Researcher: Which surface of the target, a DUF4288 domain-containing protein from Rhizobiaceae, does this nanobody cover?

The target sequence is: MQTAPTLTLYTYTTAANLGEARWNDRDRADQFFEDVESAKRDLLEVRDEIAEDDETGPTAICLERIETIPMTEAAILALLNDGVGAIVHRYEIIETIDVT

The starting nanobody is: QVQLQESGGGLVQAGGSLRLSCAASERKISHYTVGWFRQGPGKEREFAAAITANGASTYYADSVKGRFTISRDNDKNTVYLQMNSLKPDDTAVYYCAAVLKVLRKDIREPSDFQYWGQGTQVTVSS

In silico complex, binder last:
């Protein structure tokens, strides 16, 4: 394996959407961010919309960090054919933000 | 809440084209998956097209594939439905609908969308 770069990416989701199925869905169009500040800013806007608009909605949103495998040609093919889960090396929830 | 306003409907001859607009206000449309649904005379509301919040995926009912194109312009806070090669069977009230991207379930199911516009009439004459 050559020295292709790994990437650190950020996203967020609700607790109800955590789990294995999320990363196997090639058609899932989650938004990924290059830095934690941009991800959190978008998250907080959505959190506020949920809190204002949806009394029965999710109570927490999880800010997530993803470190990829080295982004070789093989990794890009895996991403295209199998989805984001195929390129994830490390995953962690770095913050859980209450909606209320 | 996001407020949705459709426009661009009207009367058009078969084979013609129309572009519908769904303008959003009060919220950023970029937070939402948006769908277009239509209800013809005496029929149930049915899925026509949808576009994900990030714009990466578009979905179409089989009856409109190749003729309709959904797109979004986040700078104008608007989603469009370009309808080409229109047929009399496309006559319907067209509704835009939105659901927050983090809450998305089934983009073809009307009950899974949170917010709806008032509809715009499209009539295709023979």
């Amino acid at each position: 394996m050559q020295t292709a770069p790994t990437l650190t990416l950020y996203t967020y989701t609700t607790a109800a959407n955590l789990g294995e199925a999320r990363w196997n869905d090639r058609d899932r169009a989650d938004q990924f961010f290059e830095d934690v500040e941009s991800a959190k800013r978008d998250l907080l806007e959505v959190r506020d919309e949920i809190a204002e608009d949806d009394e029965t909605g999710p109570t927490a949103i999880c800010l997530e960090r993803i470190e990829t495998i080295p982004m070789t040609e093989a990794a890009i093919l895996a991403l295209l054919n199998d989805g984001v889960g195929a390129i994830v090396h490390r995953y962690e929830i770095i913050e859980t933000i209450d909606v209320t | 809440q996001v407020q949705l306003q459709e426009s661009g409907g009207g009367l058009v001859q078969a084979g013609g084209s129309l572009r519908l607009s769904c303008a959003a206000s009060e919220r950023k449309i970029s937070h939402y998956t948006v769908g277009w649904f239509r209800q013809g005379p005496g029929k149930e509301r049915e899925f026509a097209a949808a576009i994900t919040a990030n714009g990466a995926s578009t979905y179409y009912a089989d009856s409109v594939k190749g003729r309709f194109t959904i797109s979004r312009d986040n700078d104008k806070n608007t989603v469009y439905l370009q309808m080409n090669s229109l047929k009399p069977d496309d006559t319907a009230v067209y509704y835009c609908a939105a659901v927050l991207k983090v809450l998305r379930k089934d983009i073809r199911e009307p009950s899974d969308f949170q917010y709806w516009g008032q509809g715009t009439q499209v009539t295709v004459s023979s």

Modeller: A largely acidic one. Its CDR1 loop meets a target helix bearing Asp42, Glu45, Glu49, Glu52 and Asp53. CDR2 rests on the target loop around Ala29, and CDR3 reaches target Tyr12, Thr14, Ile50 and Pro58. Numbering runs sequentially along each chain, without an antibody scheme. All structures and binding effects here are computed predictions, not measurements.

Researcher: How would you classify the variant with alanine 56 to tryptophan, in CDR2?

Modeller: Neutral, as predicted. Alanine only grazes target Ala29, and the much larger ring finds no lasting contact. We keep the starting design.

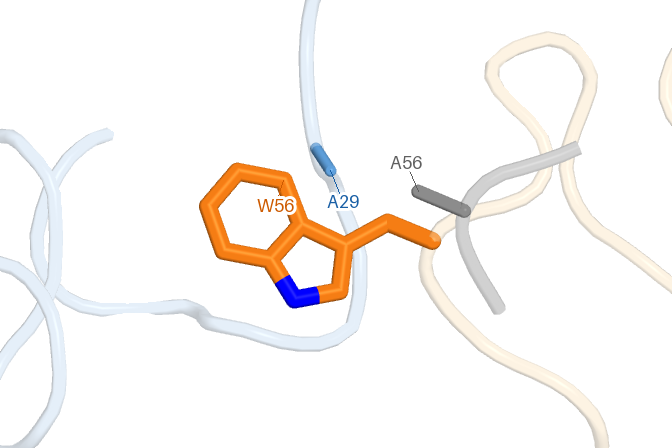
Alanine 56 to tryptophan near target Ala29, with the old side chain gray, the new one orange and target residues blue. Throughout, dashed lines are the polar contacts of just the one model drawn; the text follows the consensus of the predictions, so the two can differ.

Researcher: How does lysine 28 to histidine, in CDR1, affect the favourability of binding?

Modeller: It goes down in the prediction. Lysine forms a salt bridge with target Glu45, which the shorter, mostly uncharged histidine does not replace. The binder's His31 also loses its hydrogen bond to target Glu49. Lysine stays.

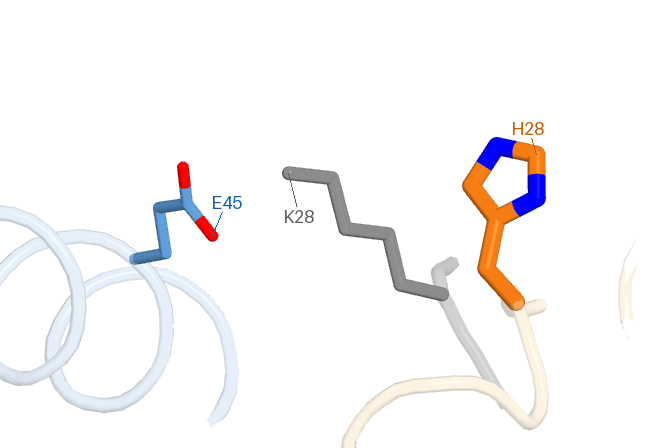
Lysine 28 to histidine, with target Glu45.

Researcher: What is the verdict on tyrosine 115 to proline, in CDR3?

Modeller: About the same predicted binding. Tyrosine's hydrogen bond to target Asp53 disappears with nothing in its place, so it seems dispensable. The starting design stands.

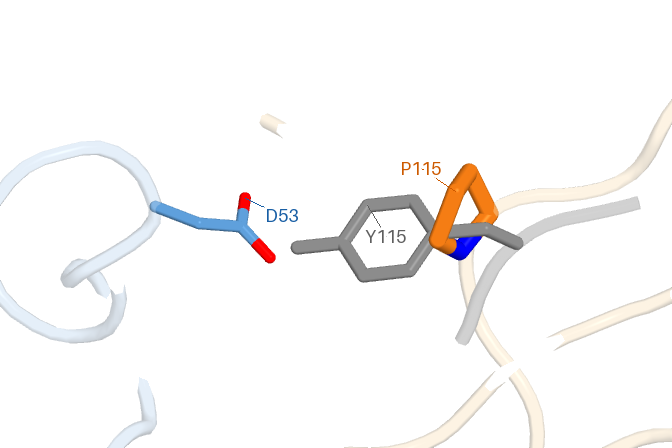
Tyrosine 115 to proline, with target Asp53.

Researcher: Should arginine 104 to lysine with tyrosine 115 to lysine, both in CDR3, go into affinity maturation?

Modeller: That is optional, as predicted binding hardly moves. Arg104 only brushes the target, whereas Lys104 forms a salt bridge with target Asp25. Lys115 turns the hydrogen bond with target Asp53 into a salt bridge. The added ion pairs bring no clear gain, so neither substitution is kept.

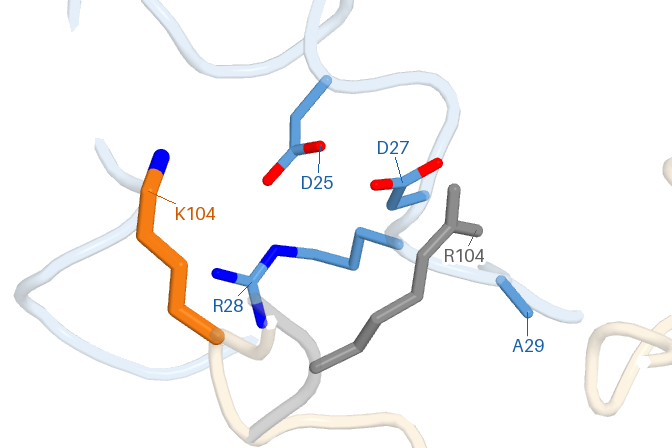
Arginine 104 to lysine, with target Asp25, Asp27, Arg28 and Ala29.

Researcher: Will the target be bound less tightly after lysine 101 to phenylalanine, in CDR3?

Modeller: No, more tightly, according to the prediction. Lysine hydrogen-bonds to target Tyr12 and Gln31 and pairs with Asp42. Phenylalanine gives those up and lies against target Tyr12 and Asp30. Covering this patch with a ring may be worth more than polar bonds that require a charge to shed water. This becomes the best design so far.

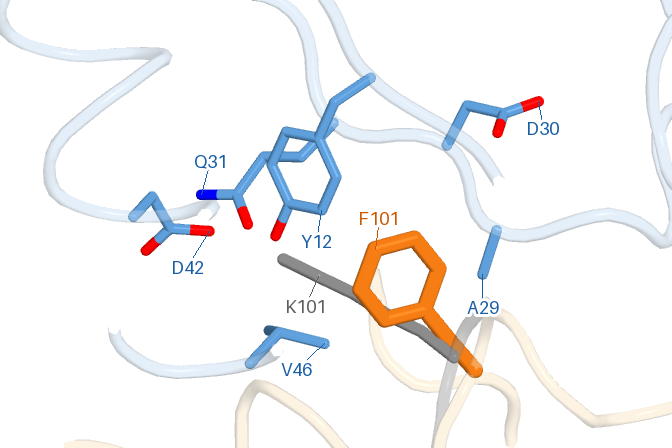
Lysine 101 to phenylalanine, with target Tyr12, Asp30, Gln31 and Asp42.

Researcher: From there, how would you classify phenylalanine 101 to aspartate with valine 102 to proline?

Modeller: As affinity-reducing in the model. Asp101 replaces the ring's packing with a negative charge beside target Asp30. Pro102 keeps the backbone hydrogen bond to target Asn17, but rests on target Val46 instead of Tyr12 and Thr14. Repulsion and lost packing could both contribute, and we keep neither substitution.

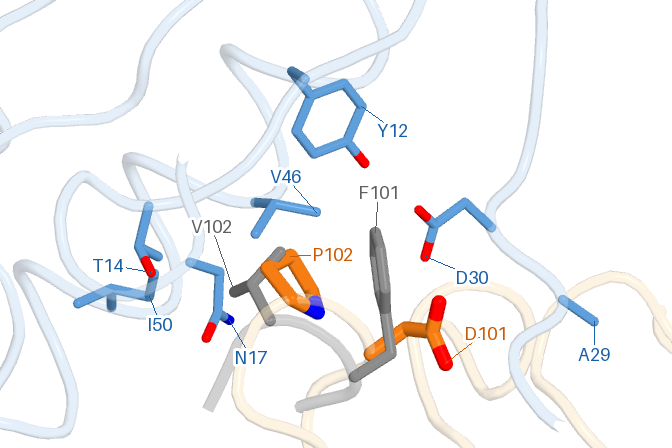
Phenylalanine 101 to aspartate and valine 102 to proline, with target Tyr12, Thr14, Asn17, Asp30 and Val46.

Researcher: How does favourability respond to histidine 31 to lysine in CDR1 with alanine 53 to isoleucine in CDR2?

Modeller: It is predicted to fall sharply. His31 hydrogen-bonds to target Asp42 and nestles against Glu45 and Val46, while the binder's Ala53 just skims target Ala29. The variant has no reliable bound arrangement, so I cannot describe new contacts or separate the effects. Both are dropped.

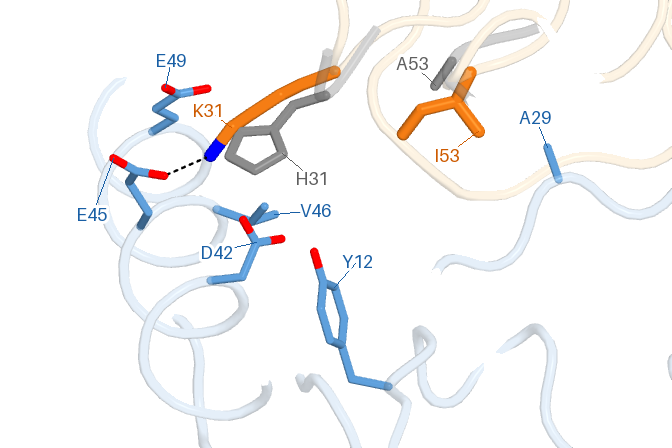
Histidine 31 to lysine and alanine 53 to isoleucine, with target Ala29, Asp42, Glu45 and Val46.

Researcher: Is binding tighter, looser or the same with lysine 28 to tyrosine?

Modeller: Much looser, as predicted. Lysine both leans on target Glu45 and pairs with its charge, and with tyrosine the complex cannot be modelled with confidence. Together with the histidine result, this suggests the position needs its positive charge. Lysine remains.

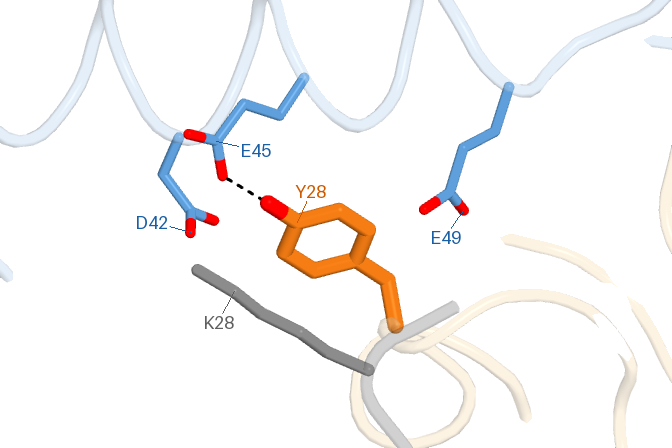
Lysine 28 to tyrosine, with target Asp42, Glu45 and Glu49.

Researcher: Does tyrosine 115 to asparagine belong in affinity maturation?

Modeller: It is optional; predicted binding seems unaffected. Asparagine loses the hydrogen bond to target Asp53, while the binder's Arg27 picks up a salt bridge to that residue. Position 115 again looks tolerant, and the best design so far is unchanged.

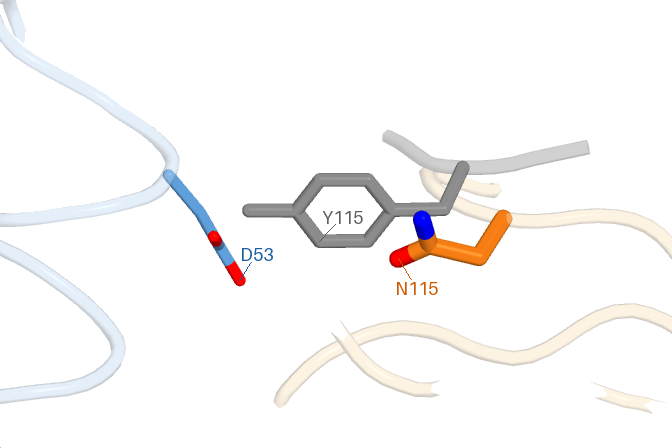
Tyrosine 115 to asparagine, with target Asp53.

Researcher: Does the hold on the target weaken with histidine 31 to asparagine and phenylalanine 101 to arginine?

Modeller: Yes, it is predicted to weaken greatly. Of histidine's contacts, Asn31 retains only the packing on target Val46. Arg101 hydrogen-bonds to target Tyr12 and pairs with Asp42, much as the original lysine did. Losing both rings probably costs close packing, though their shares are unknown. We keep both rings.

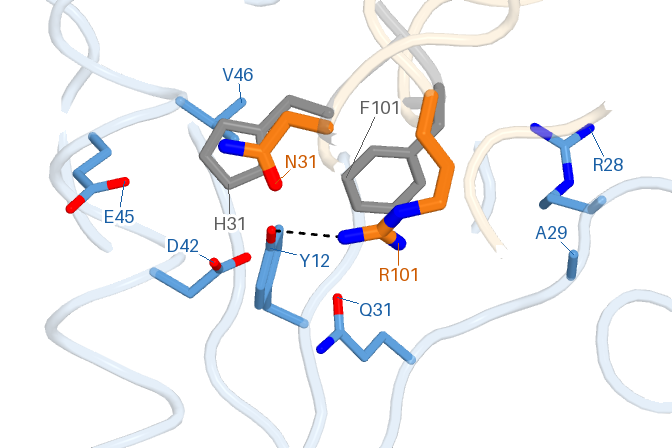
Histidine 31 to asparagine and phenylalanine 101 to arginine, with target Tyr12, Asp42, Glu45 and Val46.

Researcher: Which class fits tyrosine 32 to isoleucine in CDR1 with leucine 100 to arginine in CDR3?

Modeller: Strongly affinity-reducing, by prediction. Tyr32 lies against target Glu49, and Leu100 against Glu49 and Ile50. No dependable complex emerges for the variant. Arginine may suit the nonpolar Ile50 poorly, but losing tyrosine could matter as much. Neither is carried forward.

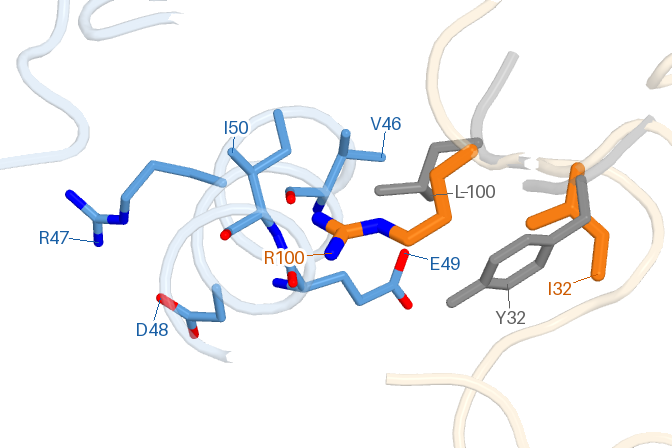
Tyrosine 32 to isoleucine and leucine 100 to arginine, laid onto the earlier design's pose, with target Glu49 and Ile50.

Researcher: What does arginine 27 to asparagine, in CDR1, do to favourability?

Modeller: It drops steeply in the prediction. Arginine lies along target Glu49 and forms a salt bridge with Glu52; with asparagine, the nanobody's placement becomes uncertain. A short, neutral side chain presumably lacks the reach and charge for this end of the helix. Arginine stays.

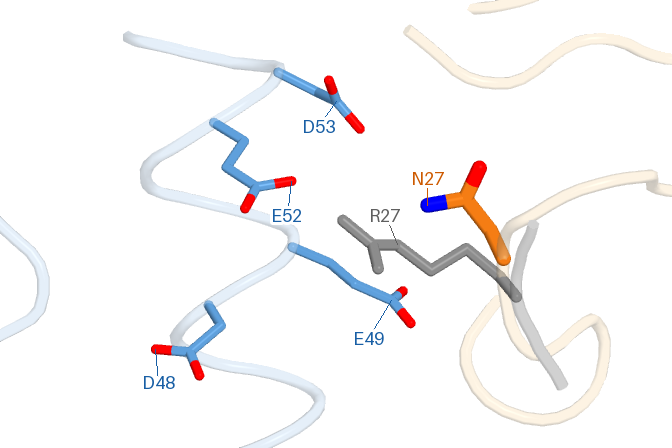
Arginine 27 to asparagine, with target Glu49, Glu52 and Asp53.

Researcher: And your verdict on histidine 31 to arginine?

Modeller: Looser predicted binding. Arginine forms salt bridges with target Asp42 and Glu45, but gives up histidine's packing on Asp42 and Val46. The binder's Lys28 also loses its salt bridge to Glu45, so the positive side chains may be competing. The compact histidine seems to fit better and is retained.

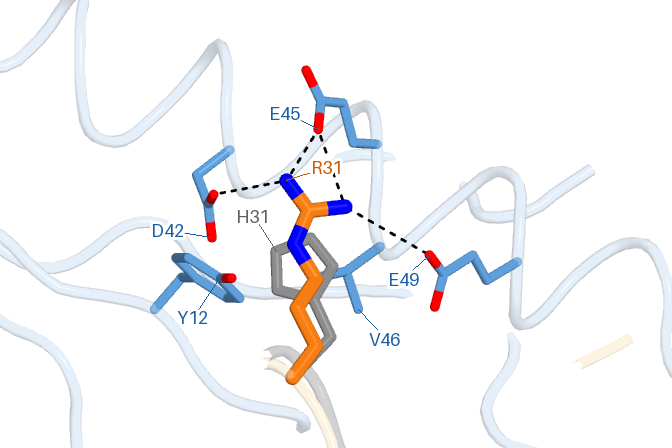
Histidine 31 to arginine, with target Asp42, Glu45 and Val46.

Researcher: Should affinity maturation include tyrosine 32 to lysine with tyrosine 115 to lysine?

Modeller: No, the pair is predicted to undermine binding severely. The tyrosines contact target Glu49 and Asp53 respectively, and the variant yields no trustworthy binding geometry. Lys115 was tolerated earlier, which casts suspicion on position 32, although that was in a different combination. Both are set aside.

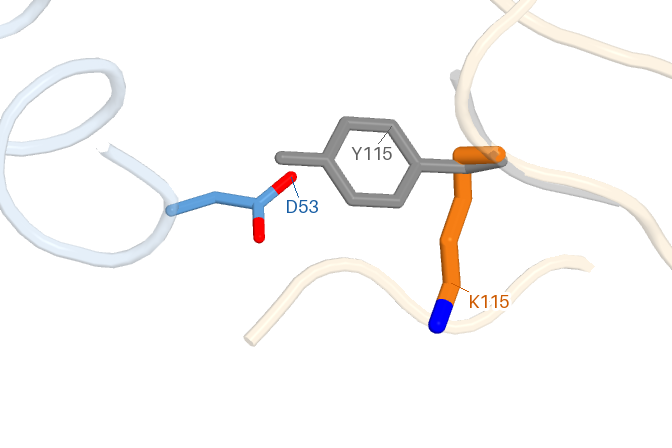
Tyrosine 115 to lysine, laid onto the earlier design's pose, with target Asp53.

Researcher: Is the target held less tightly after serine 57 to glycine, in CDR2?

Modeller: No, about equally tightly in the model. Serine is only fleetingly near target Arg26 and Asp27, and glycine makes no stable contact, so there seems little to lose. We stay with serine.

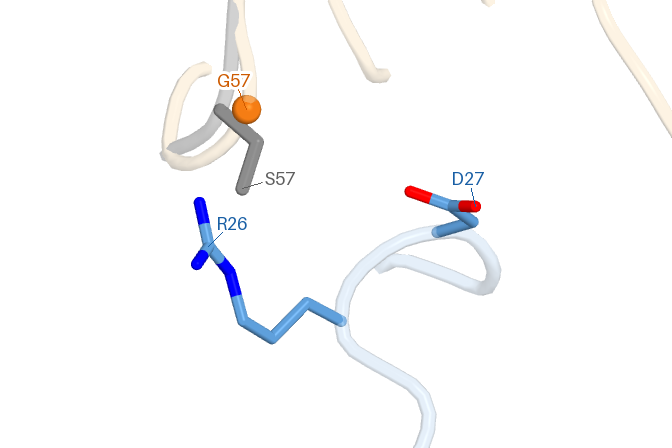
Serine 57 to glycine, with target Arg26 and Asp27.

Researcher: How do you classify aspartate 112 to asparagine, in CDR3?

Modeller: As affinity-enhancing, in the prediction. Neither side chain has a lasting target contact, so direct contacts do not explain it. Removing a negative charge may help against an acidic target. Elsewhere, the binder's Asn54 gains hydrogen bonds to the backbone of target Arg28 and Asp30, though its Arg104 now sits near the like charge of target Arg22. This is now the best design so far.

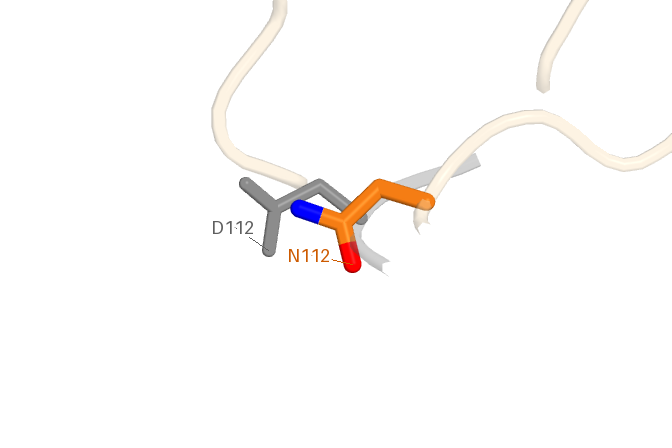
Aspartate 112 to asparagine, with no target residue close enough to be drawn.

Researcher: How is favourability affected by asparagine 54 to lysine, in CDR2?

Modeller: It is predicted to decline. Asparagine hydrogen-bonds to the target backbone at Arg28, Ala29 and Asp30. Lysine still rests on that loop and bonds to target Gln31, but loses the backbone bonds, which a short amide is probably better placed to make. Asparagine stays.

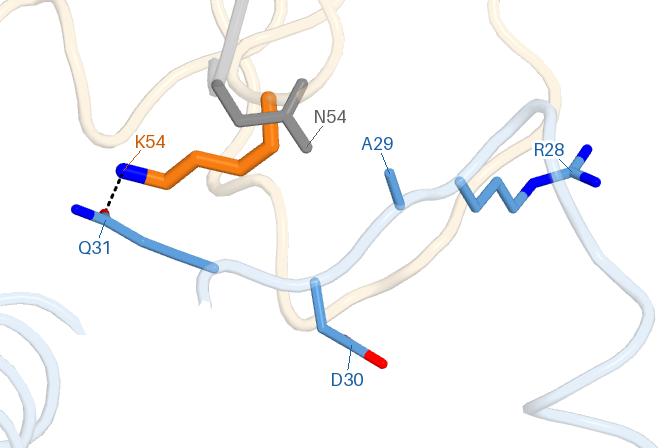
Asparagine 54 to lysine, with target Arg28, Ala29, Asp30 and Gln31.

Researcher: Tighter, looser or the same for arginine 104 to glutamine with tyrosine 115 to phenylalanine?

Modeller: Tighter, as predicted. By this stage Arg104 touches target Thr13 and Asn17 and pairs with Asp25 and Asp30, but also lies near Arg22. Glutamine trades all that for a hydrogen bond to the backbone of target Asp27. Phe115 packs against target Asp53 instead of hydrogen-bonding to it. Relief of repulsion may help, but neither substitution is tested alone. Both are kept.

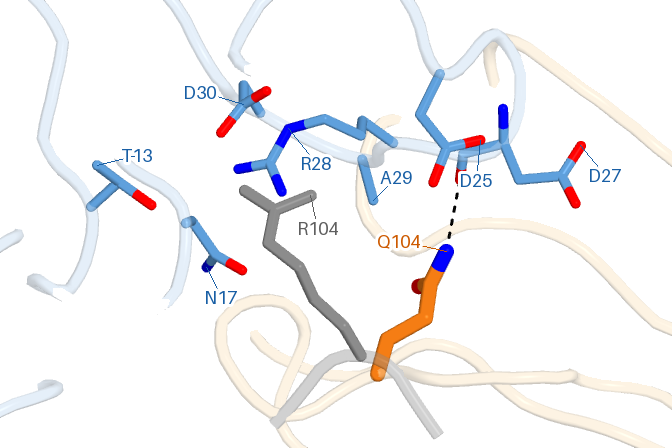
Arginine 104 to glutamine, with target Thr13, Asn17, Asp25, Asp27 and Asp30.

Researcher: Which design is best overall?

Modeller: That last variant, with Phe101, Gln104, Asn112 and Phe115. It is predicted to bind far better than the starting nanobody, with a confidently modelled interface.

Its sequence is: QVQLQESGGGLVQAGGSLRLSCAASERKISHYTVGWFRQGPGKEREFAAAITANGASTYYADSVKGRFTISRDNDKNTVYLQMNSLKPDDTAVYYCAAVLFVLQKDIREPSNFQFWGQGTQVTVSS

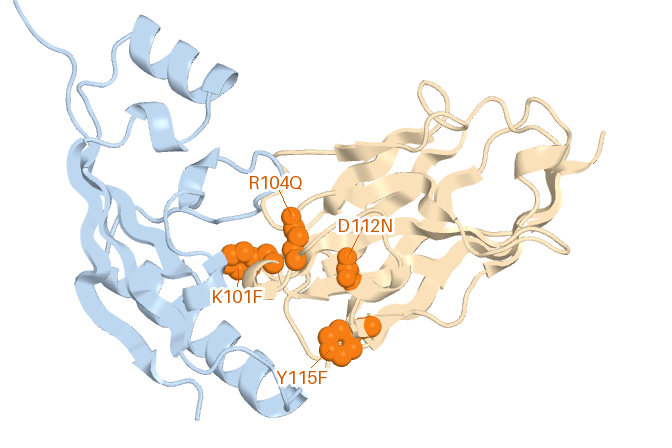
The whole final complex, with the target pale blue, the binder pale orange and side chains that differ from the start as orange spheres.

Researcher: So what does this target want from a binder?

Modeller: Along its acidic helix, the predictions favor long, positive side chains at binder positions 27 and 28: arginine for target Glu52 and Asp53, and lysine for Glu45. They favor histidine at 31, fitted among target Asp42, Glu45 and Val46. Binder Tyr32 and Leu100, on target Glu49 and Ile50, look worth preserving, as does Val102, though each changes only in paired substitutions.

At binder position 101 they favor an aromatic ring against target Tyr12, and at 54 a short amide that bonds to the target loop's backbone. Neutral asparagine is preferred to aspartate at 112, and Gln104 with Phe115 is favored as a pair. Binder positions 56, 57 and 115 tolerate the single substitutions tried.

The predictions argue against removing the charges at binder positions 27 and 28, placing an acid beside target Asp30, or adding positive residues indiscriminately. Even on this acidic surface, a new salt bridge is not expected to make up for lost packing.